# A nanobody against a DUF4333 domain-containing protein

Our target is a DUF4333 domain-containing protein from Microbacteriaceae: MQQRTTTTLATLTATIALAVTLSGCTVTTSTSTASSSRTVTPEAFEQVVVDALADISDATPEVDCGEDDIAIEDGAEVHCDVNTAGYDVVYDSVSTISTDGGDEYHVDVEVADQPKG

Our starting binder is a nanobody of 124 residues: QVQLVESGGGLVQAGGSLRLSCAASRRIDDFYNMAWFRQAPGKEREFVAKILIPLGLKTYGDSVKGRFTISRDKGKNTVYLQMDSLKPEDTAVYYCAARTRGGSGLDPEGYDYWGQGTQVTVSS

Predicted starting complex, target first:
Amino acid sequence: MQQRTTTTLATLTATIALAVTLSGCTVTTSTSTASSSRTVTPEAFEQVVVDALADISDATPEVDCGEDDIAIEDGAEVHCDVNTAGYDVVYDSVSTISTDGGDEYHVDVEVADQPKG
Amino acid sequence: QVQLVESGGGLVQAGGSLRLSCAASRRIDDFYNMAWFRQAPGKEREFVAKILIPLGLKTYGDSVKGRFTISRDKGKNTVYLQMDSLKPEDTAVYYCAARTRGGSGLDPEGYDYWGQGTQVTVSS
């Protein structure tokens, strides 16, 4: 669809974004586009922080890094709120990013020694 | 008032293991964290390990990282220190501590409550 048809569009196109899920047979052809932007969504970054904390925690952490995309720059520090379900306390954390400029990055997470506020 | 009671200390050969327990007289959920410190004769009290009680996050002193594991059982109001690959240098009195206030969790001065200590002796 998408362009799956030279159907004029209703130009319409775009509204989409979804194919991803299926699983899609998609794999497709794309062509694309190389963006040099090195950002990740806060949800993706949050998952990296959750995974790092799980190695040193016996609880399930919940992490909130805000709503803005996060630039992946070597040495950058990202603050995220950390809590555990069932407790009414929130901790600040600082994730320090390291990268050599490629597509991979690593984070070192340090959690404050006492709750915020 | 809070009482912390350590148990599990003793004599063990180098390379062996011990598990220390620290039972608290009230819910450990009331603390910011609990910790183990140790003191060898003639030395200052040294940080060994701590666990932030709400998050379950564990921090270790450099000399014990990889060999010791702190853990908690909230249902028993108890924190444990599993000590593996013990060395003669680990010989000390081990103290359990808890804090309910701000300050550093790595310094003894940040802790409100202390146990009486349990002796661990590692023979070569």

Let's walk across the site, numbering each chain sequentially rather than by an antibody scheme. The binder's CDR2 loop lies against a largely nonpolar patch that includes target L53, I56, V82, Y91 and V111. CDR1 reaches target Y87 and P115, while CDR3 hydrogen bonds to target D113 and Q114.

All structures and outcomes here are computed, so experiments might show something different. Each variant is built from, and compared with, the best design so far, which we call the template.

## CDR1 and CDR2 across the site

We begin with Y32F, and the predicted verdict is a roughly equivalent binder. Binder Y32 rests against target Q114 and P115, whereas phenylalanine keeps only P115. The hydroxyl and the Q114 contact therefore seem to add little. With no clear gain, the template keeps Y32.

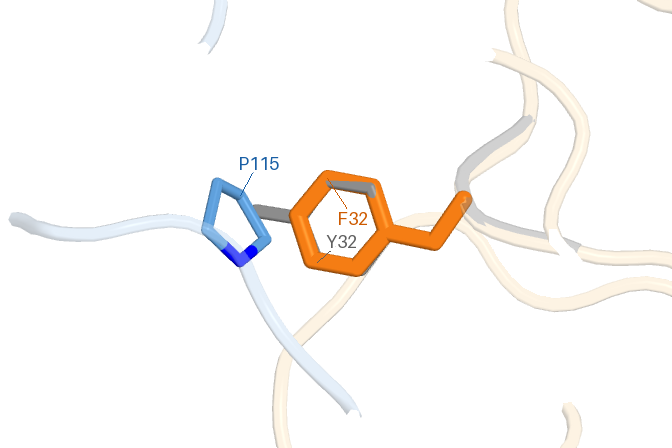
Y32F beside target P115, with the old binder overlaid on the new pose, the old side chain in gray, the new in orange and the target in blue. The close-ups each come from a single predicted structure, whose polar contacts are dashed; the description keeps to bonds found in a majority of the models.

Following G56L, the nanobody is predicted to bind more weakly. Binder G56 makes a backbone-to-backbone hydrogen bond with target D58, and the leucine variant cannot be placed reliably. Glycine allows backbone shapes that other residues resist, and this loop may need one.

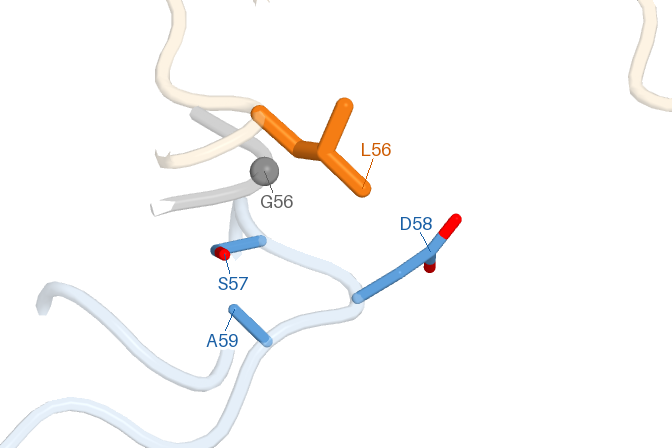
G56L with target S57, D58 and A59.

Our model suggests that L52R hinders recognition of the target. Binder L52 only grazes target Y91, A112 and D113. Arginine could in principle pair with that aspartate, but no dependable binding arrangement emerges, and such light original contacts do not explain the loss.

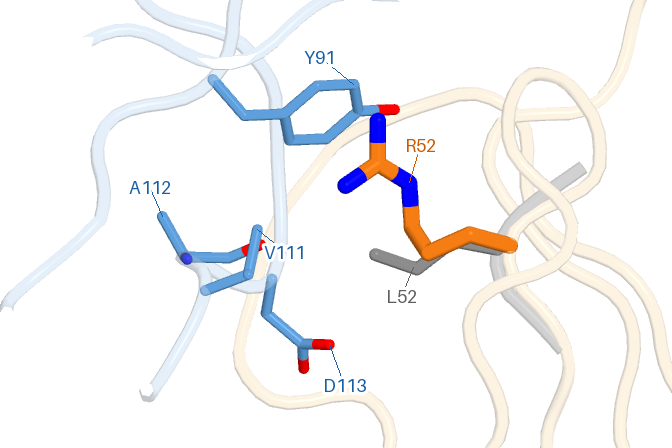
L52R overlaid on the earlier pose, near target Y91, V111, A112 and D113.

Under G56Y, predicted binding is worse. The modelled complex is too uncertain to tell whether the backbone bond to target D58 survives. Since leucine and tyrosine both fall short, the likely issue is crowding or the loss of glycine's backbone freedom.

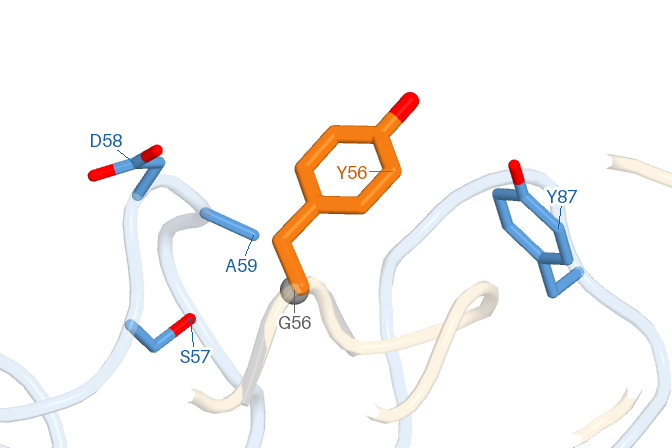
G56Y with target S57, D58, A59 and Y87.

## CDR3 beside target D113

Judged against the template, G105H confers diminished predicted binding. The backbone of binder G105 hydrogen bonds to target D113, and with histidine the nanobody's position becomes unclear. A backbone that approaches so closely may leave little room for a ring.

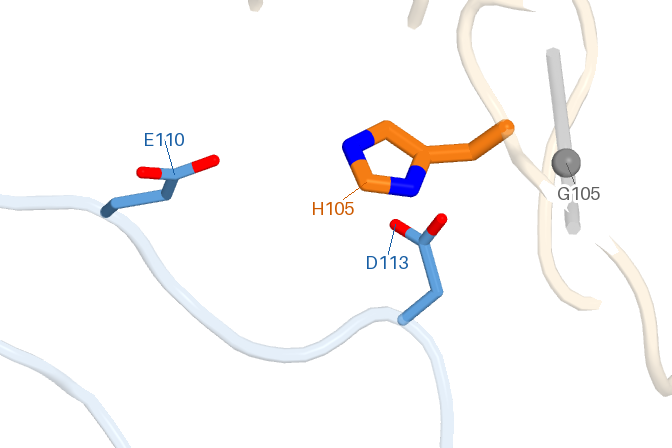
G105H with target E110 and D113.

## CDR2 on the nonpolar patch

Upon L57Y, the complex is expected to form less readily. Binder L57 nestles among target L53, I56, S57 and V111, mostly aliphatic company that suits leucine. The tyrosine variant gives no trustworthy structure, but we can infer that its ring is too large or its hydroxyl too polar.

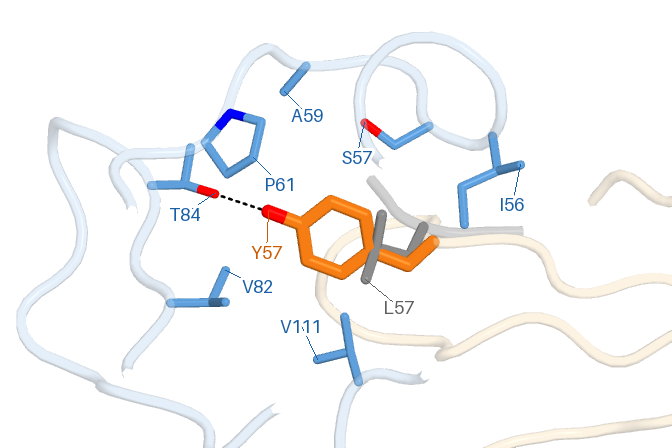
L57Y among target I56, S57, P61, V82 and V111.

Next comes L55R, and the computed verdict is an impaired binder. Binder L55 lies against target V82, N83 and Y91, and its backbone hydrogen bonds to target S57. With arginine, the binding geometry is unresolved. A long, charged side chain probably fits poorly where leucine sits.

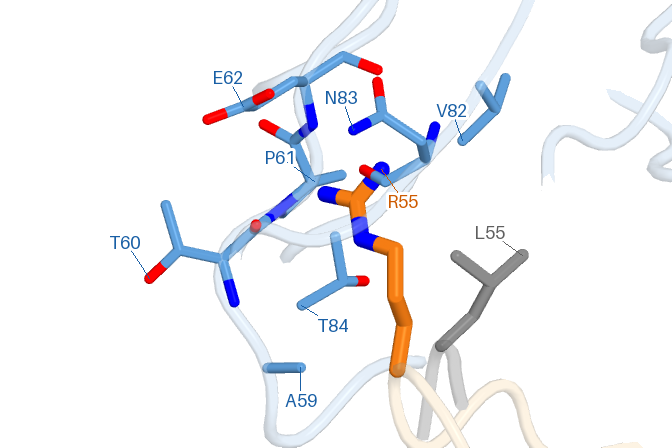
L55R overlaid on the earlier pose, near target P61, E62, V82, N83 and T84.

Following L57S, the nanobody binds more weakly in the prediction. We have no reliable new contacts, but serine is probably too short and polar to replace leucine against target L53, I56 and V111. Taken with tyrosine, this suggests a need for a medium-sized nonpolar side chain.

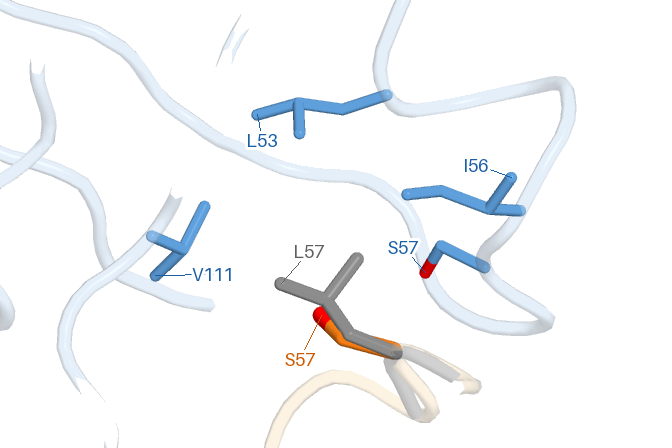
L57S overlaid on the earlier pose, with target L53, I56, S57 and V111.

## Around target Y87 and Y91

Our model suggests that D29G hinders recognition. Binder D29, in CDR1, both leans on target Y87 and hydrogen bonds to it. The variant has no well-defined placement, perhaps because glycine removes the contacting side chain and also loosens the loop.

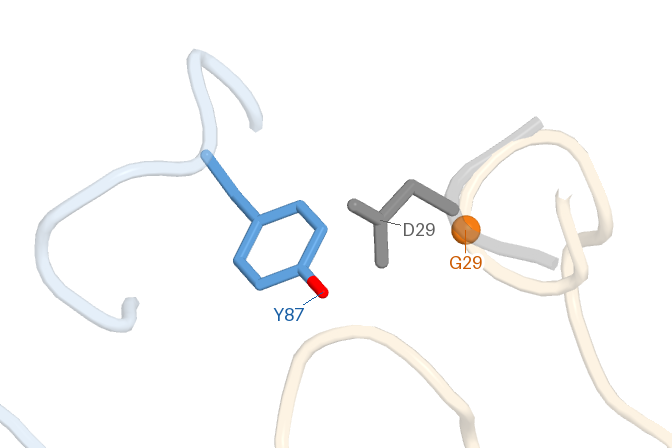
D29G beside target Y87.

Under P54T, modelled binding is worse. Binder P54, in CDR2, sits against target Y87 and V89, with a backbone hydrogen bond to target T84. Threonine leaves the interface in doubt. Proline's rigid, nonpolar ring may both shape the loop and supply a packing surface.

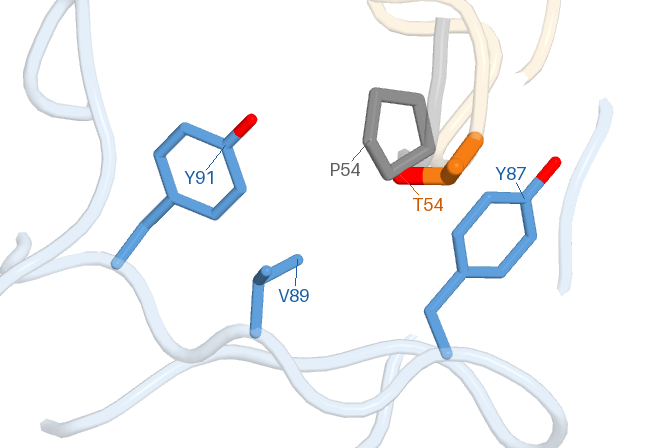
P54T overlaid on the earlier pose, with target Y87, V89 and Y91.

Judged against the template, still our starting sequence, L52Y confers diminished predicted binding. Leucine lightly brushes target Y91, A112 and D113, and the tyrosine variant finds no convincing fit. Tyrosine and arginine are both bulkier and more polar than leucine, so either property could be responsible.

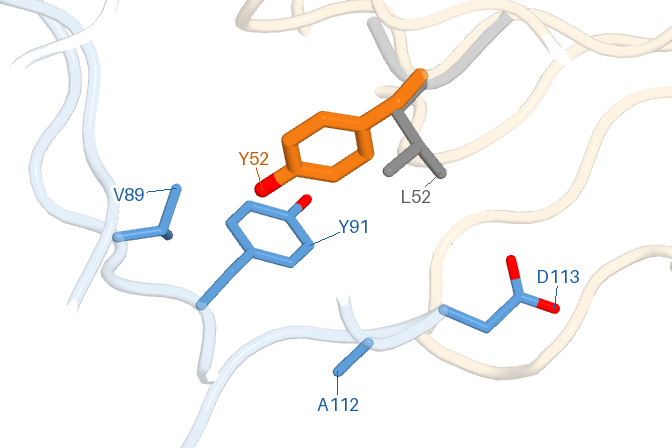
L52Y overlaid on the earlier pose, near target V89, Y91, A112 and D113.

## Along target Q114 and P115

Now take Y32L, where the predicted verdict is an improved binder. Like phenylalanine, leucine keeps the contact with target P115 and gives up Q114, so contacts alone do not explain its advantage. A smaller aliphatic side chain may settle against the proline more comfortably than an aromatic ring does. Y32L joins the template.

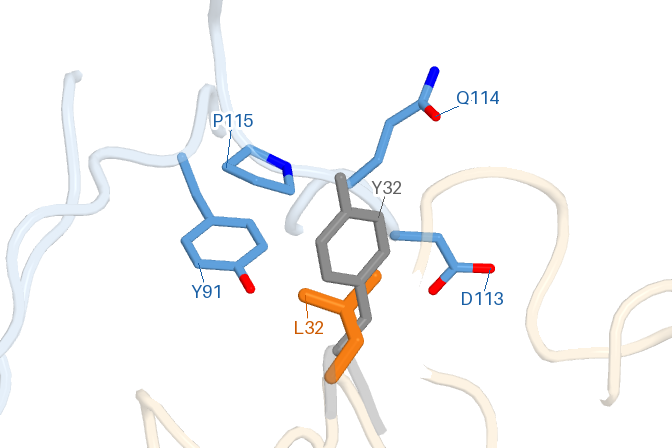
Y32L with target Y91, D113, Q114 and P115.

Following G102L, the nanobody is predicted to bind more strongly. Binder G102, in CDR3, hardly reaches target Q114, whereas leucine packs against it. Glutamine is polar at its tip but has a hydrocarbon stem, and the added packing plausibly accounts for the gain. The template now carries Y32L/G102L.

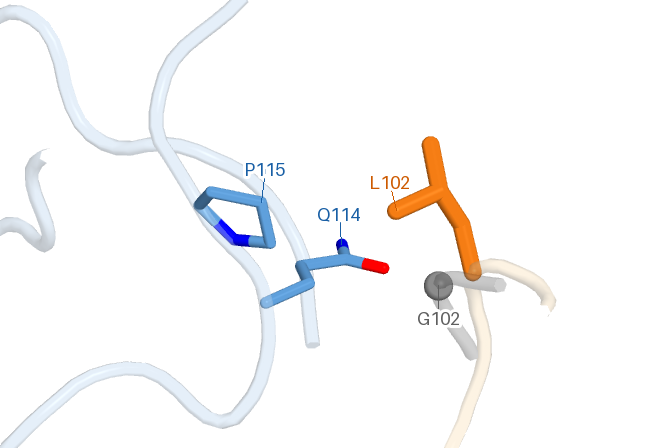
G102L beside target Q114 and P115, with the old binder overlaid on the new pose.

## From target V82 to Q114

Our model suggests that L55I severely hinders recognition. Leucine's packing with target V82, N83 and Y91 gives way to a complex that cannot be modelled with confidence. Isoleucine is the same size and also nonpolar, but it branches closer to the backbone. Together with the arginine result, this suggests that binder position 55 depends on leucine's particular shape.

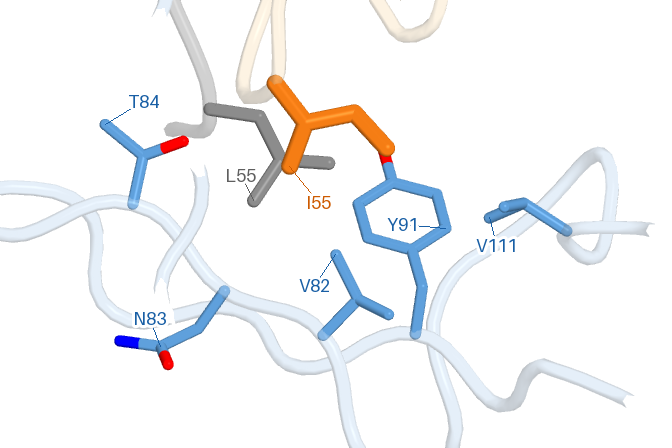
L55I among target V82, N83, T84, Y91 and V111.

Under G103V, predicted binding is worse. Binder G103 makes a backbone hydrogen bond to target Q114, while valine loses it and only skims target D113 and Q114. Elsewhere, binder L102 gains contact with target P115, but binder L57 loses target L53. Valine may reshape CDR3 enough to shift the nanobody, and we keep glycine.

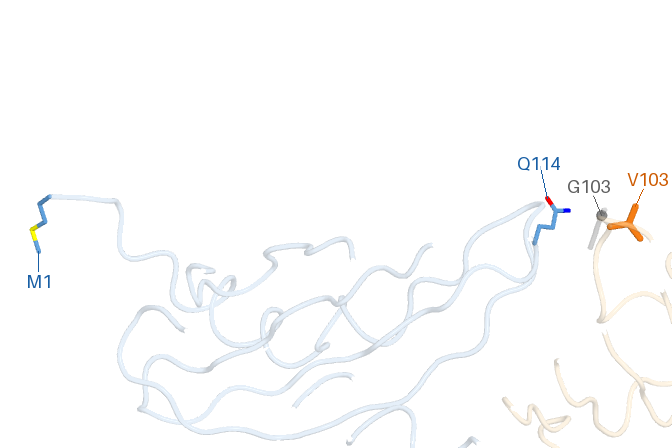
G103V with target M1 and Q114.

Judged against the template, L52M confers improved predicted binding. In this template, binder L52 already rests against target Y91, and methionine does the same, so the contacts show no obvious cause. Its flexible, unbranched, nonpolar chain may adapt to a space that suits neither arginine nor tyrosine. The template becomes Y32L/L52M/G102L.

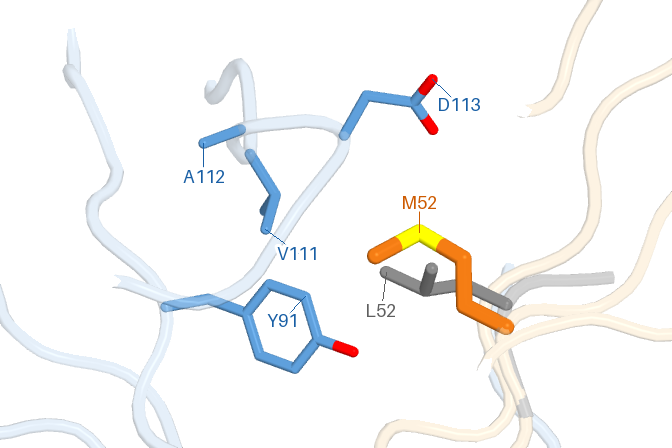
L52M with target Y91, V111, A112 and D113.

## Binder positions 32 and 57

Upon L32H, the complex is expected to form less readily. Histidine trades leucine's packing against target P115 for a hydrogen bond to target Y91, and the backbone of binder S104 gains one to target D113. However, D113 loses its salt bridge with binder K50 and its backbone hydrogen bond with binder R99, while binder L57 parts from target L53. The new bonds apparently do not repay those losses, so L32 stays.

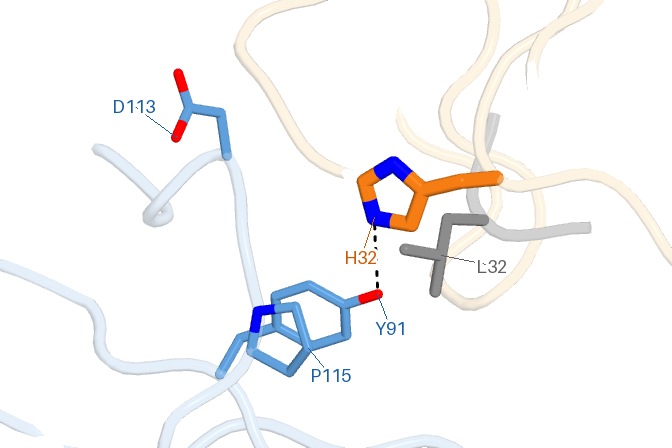
L32H with target Y91, D113 and P115.

For L57E, the computed verdict is a severely impaired binder. Leucine sits among target L53, I56, S57 and V111, and the glutamate variant has no credible placement. Burying a charge there would probably be costly, in keeping with the preference for leucine over tyrosine and serine. The template is unchanged.

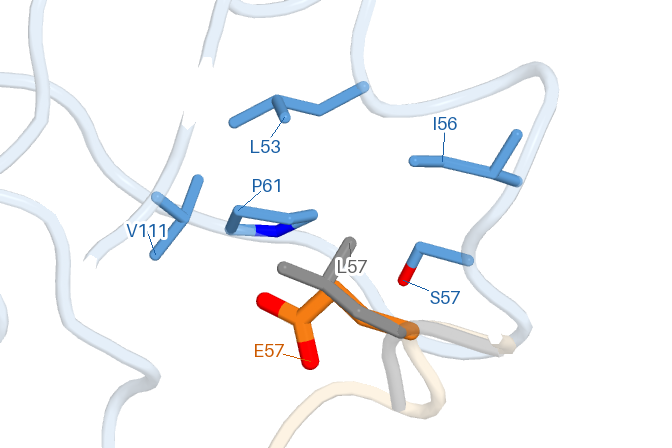
L57E overlaid on the earlier pose, with target L53, I56, S57, P61 and V111.

## The whole interface

The best design overall is Y32L/L52M/G102L: QVQLVESGGGLVQAGGSLRLSCAASRRIDDFLNMAWFRQAPGKEREFVAKIMIPLGLKTYGDSVKGRFTISRDKGKNTVYLQMDSLKPEDTAVYYCAARTRLGSGLDPEGYDYWGQGTQVTVSS

It is predicted to bind far better than the starting nanobody, although confidence in its modelled interface is only moderate.

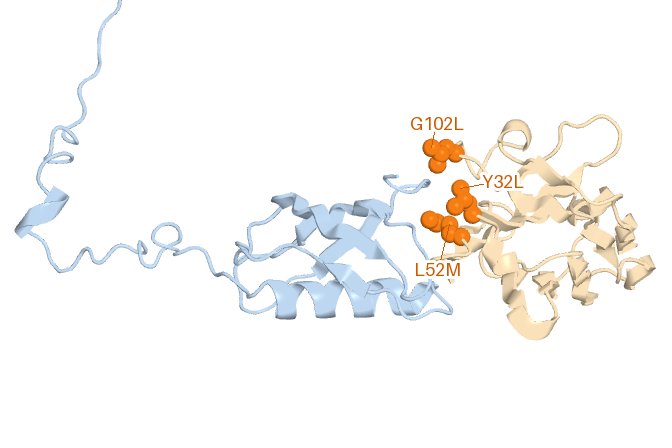
The final complex, with the target in pale blue, the binder in pale orange and the Y32L/L52M/G102L side chains as orange spheres.

So what does this target want? The predictions favor a closely fitted CDR2, with binder L55 and L57 on the nonpolar patch, P54 against target Y87 and V89, and G56 bonded to the target backbone. Around that core, they favor keeping binder D29 against target Y87. The best design also retains salt bridges from binder K50 to target D113 and from binder R72 to target D58, though no variant replaces either residue.

The predicted gains come from nonpolar, nonaromatic replacements: leucine at binder position 32 against target P115, methionine at 52 against target Y91, and leucine at 102 against target Q114 and P115.

The predictions argue against arginine or tyrosine at binder position 52, arginine or even isoleucine at 55, and polar or charged side chains at 57. They also distinguish among the binder's glycines. G102, which makes little contact, benefits from a side chain, while G56, G103 and G105, whose backbones hydrogen bond to the target, appear best left as glycine.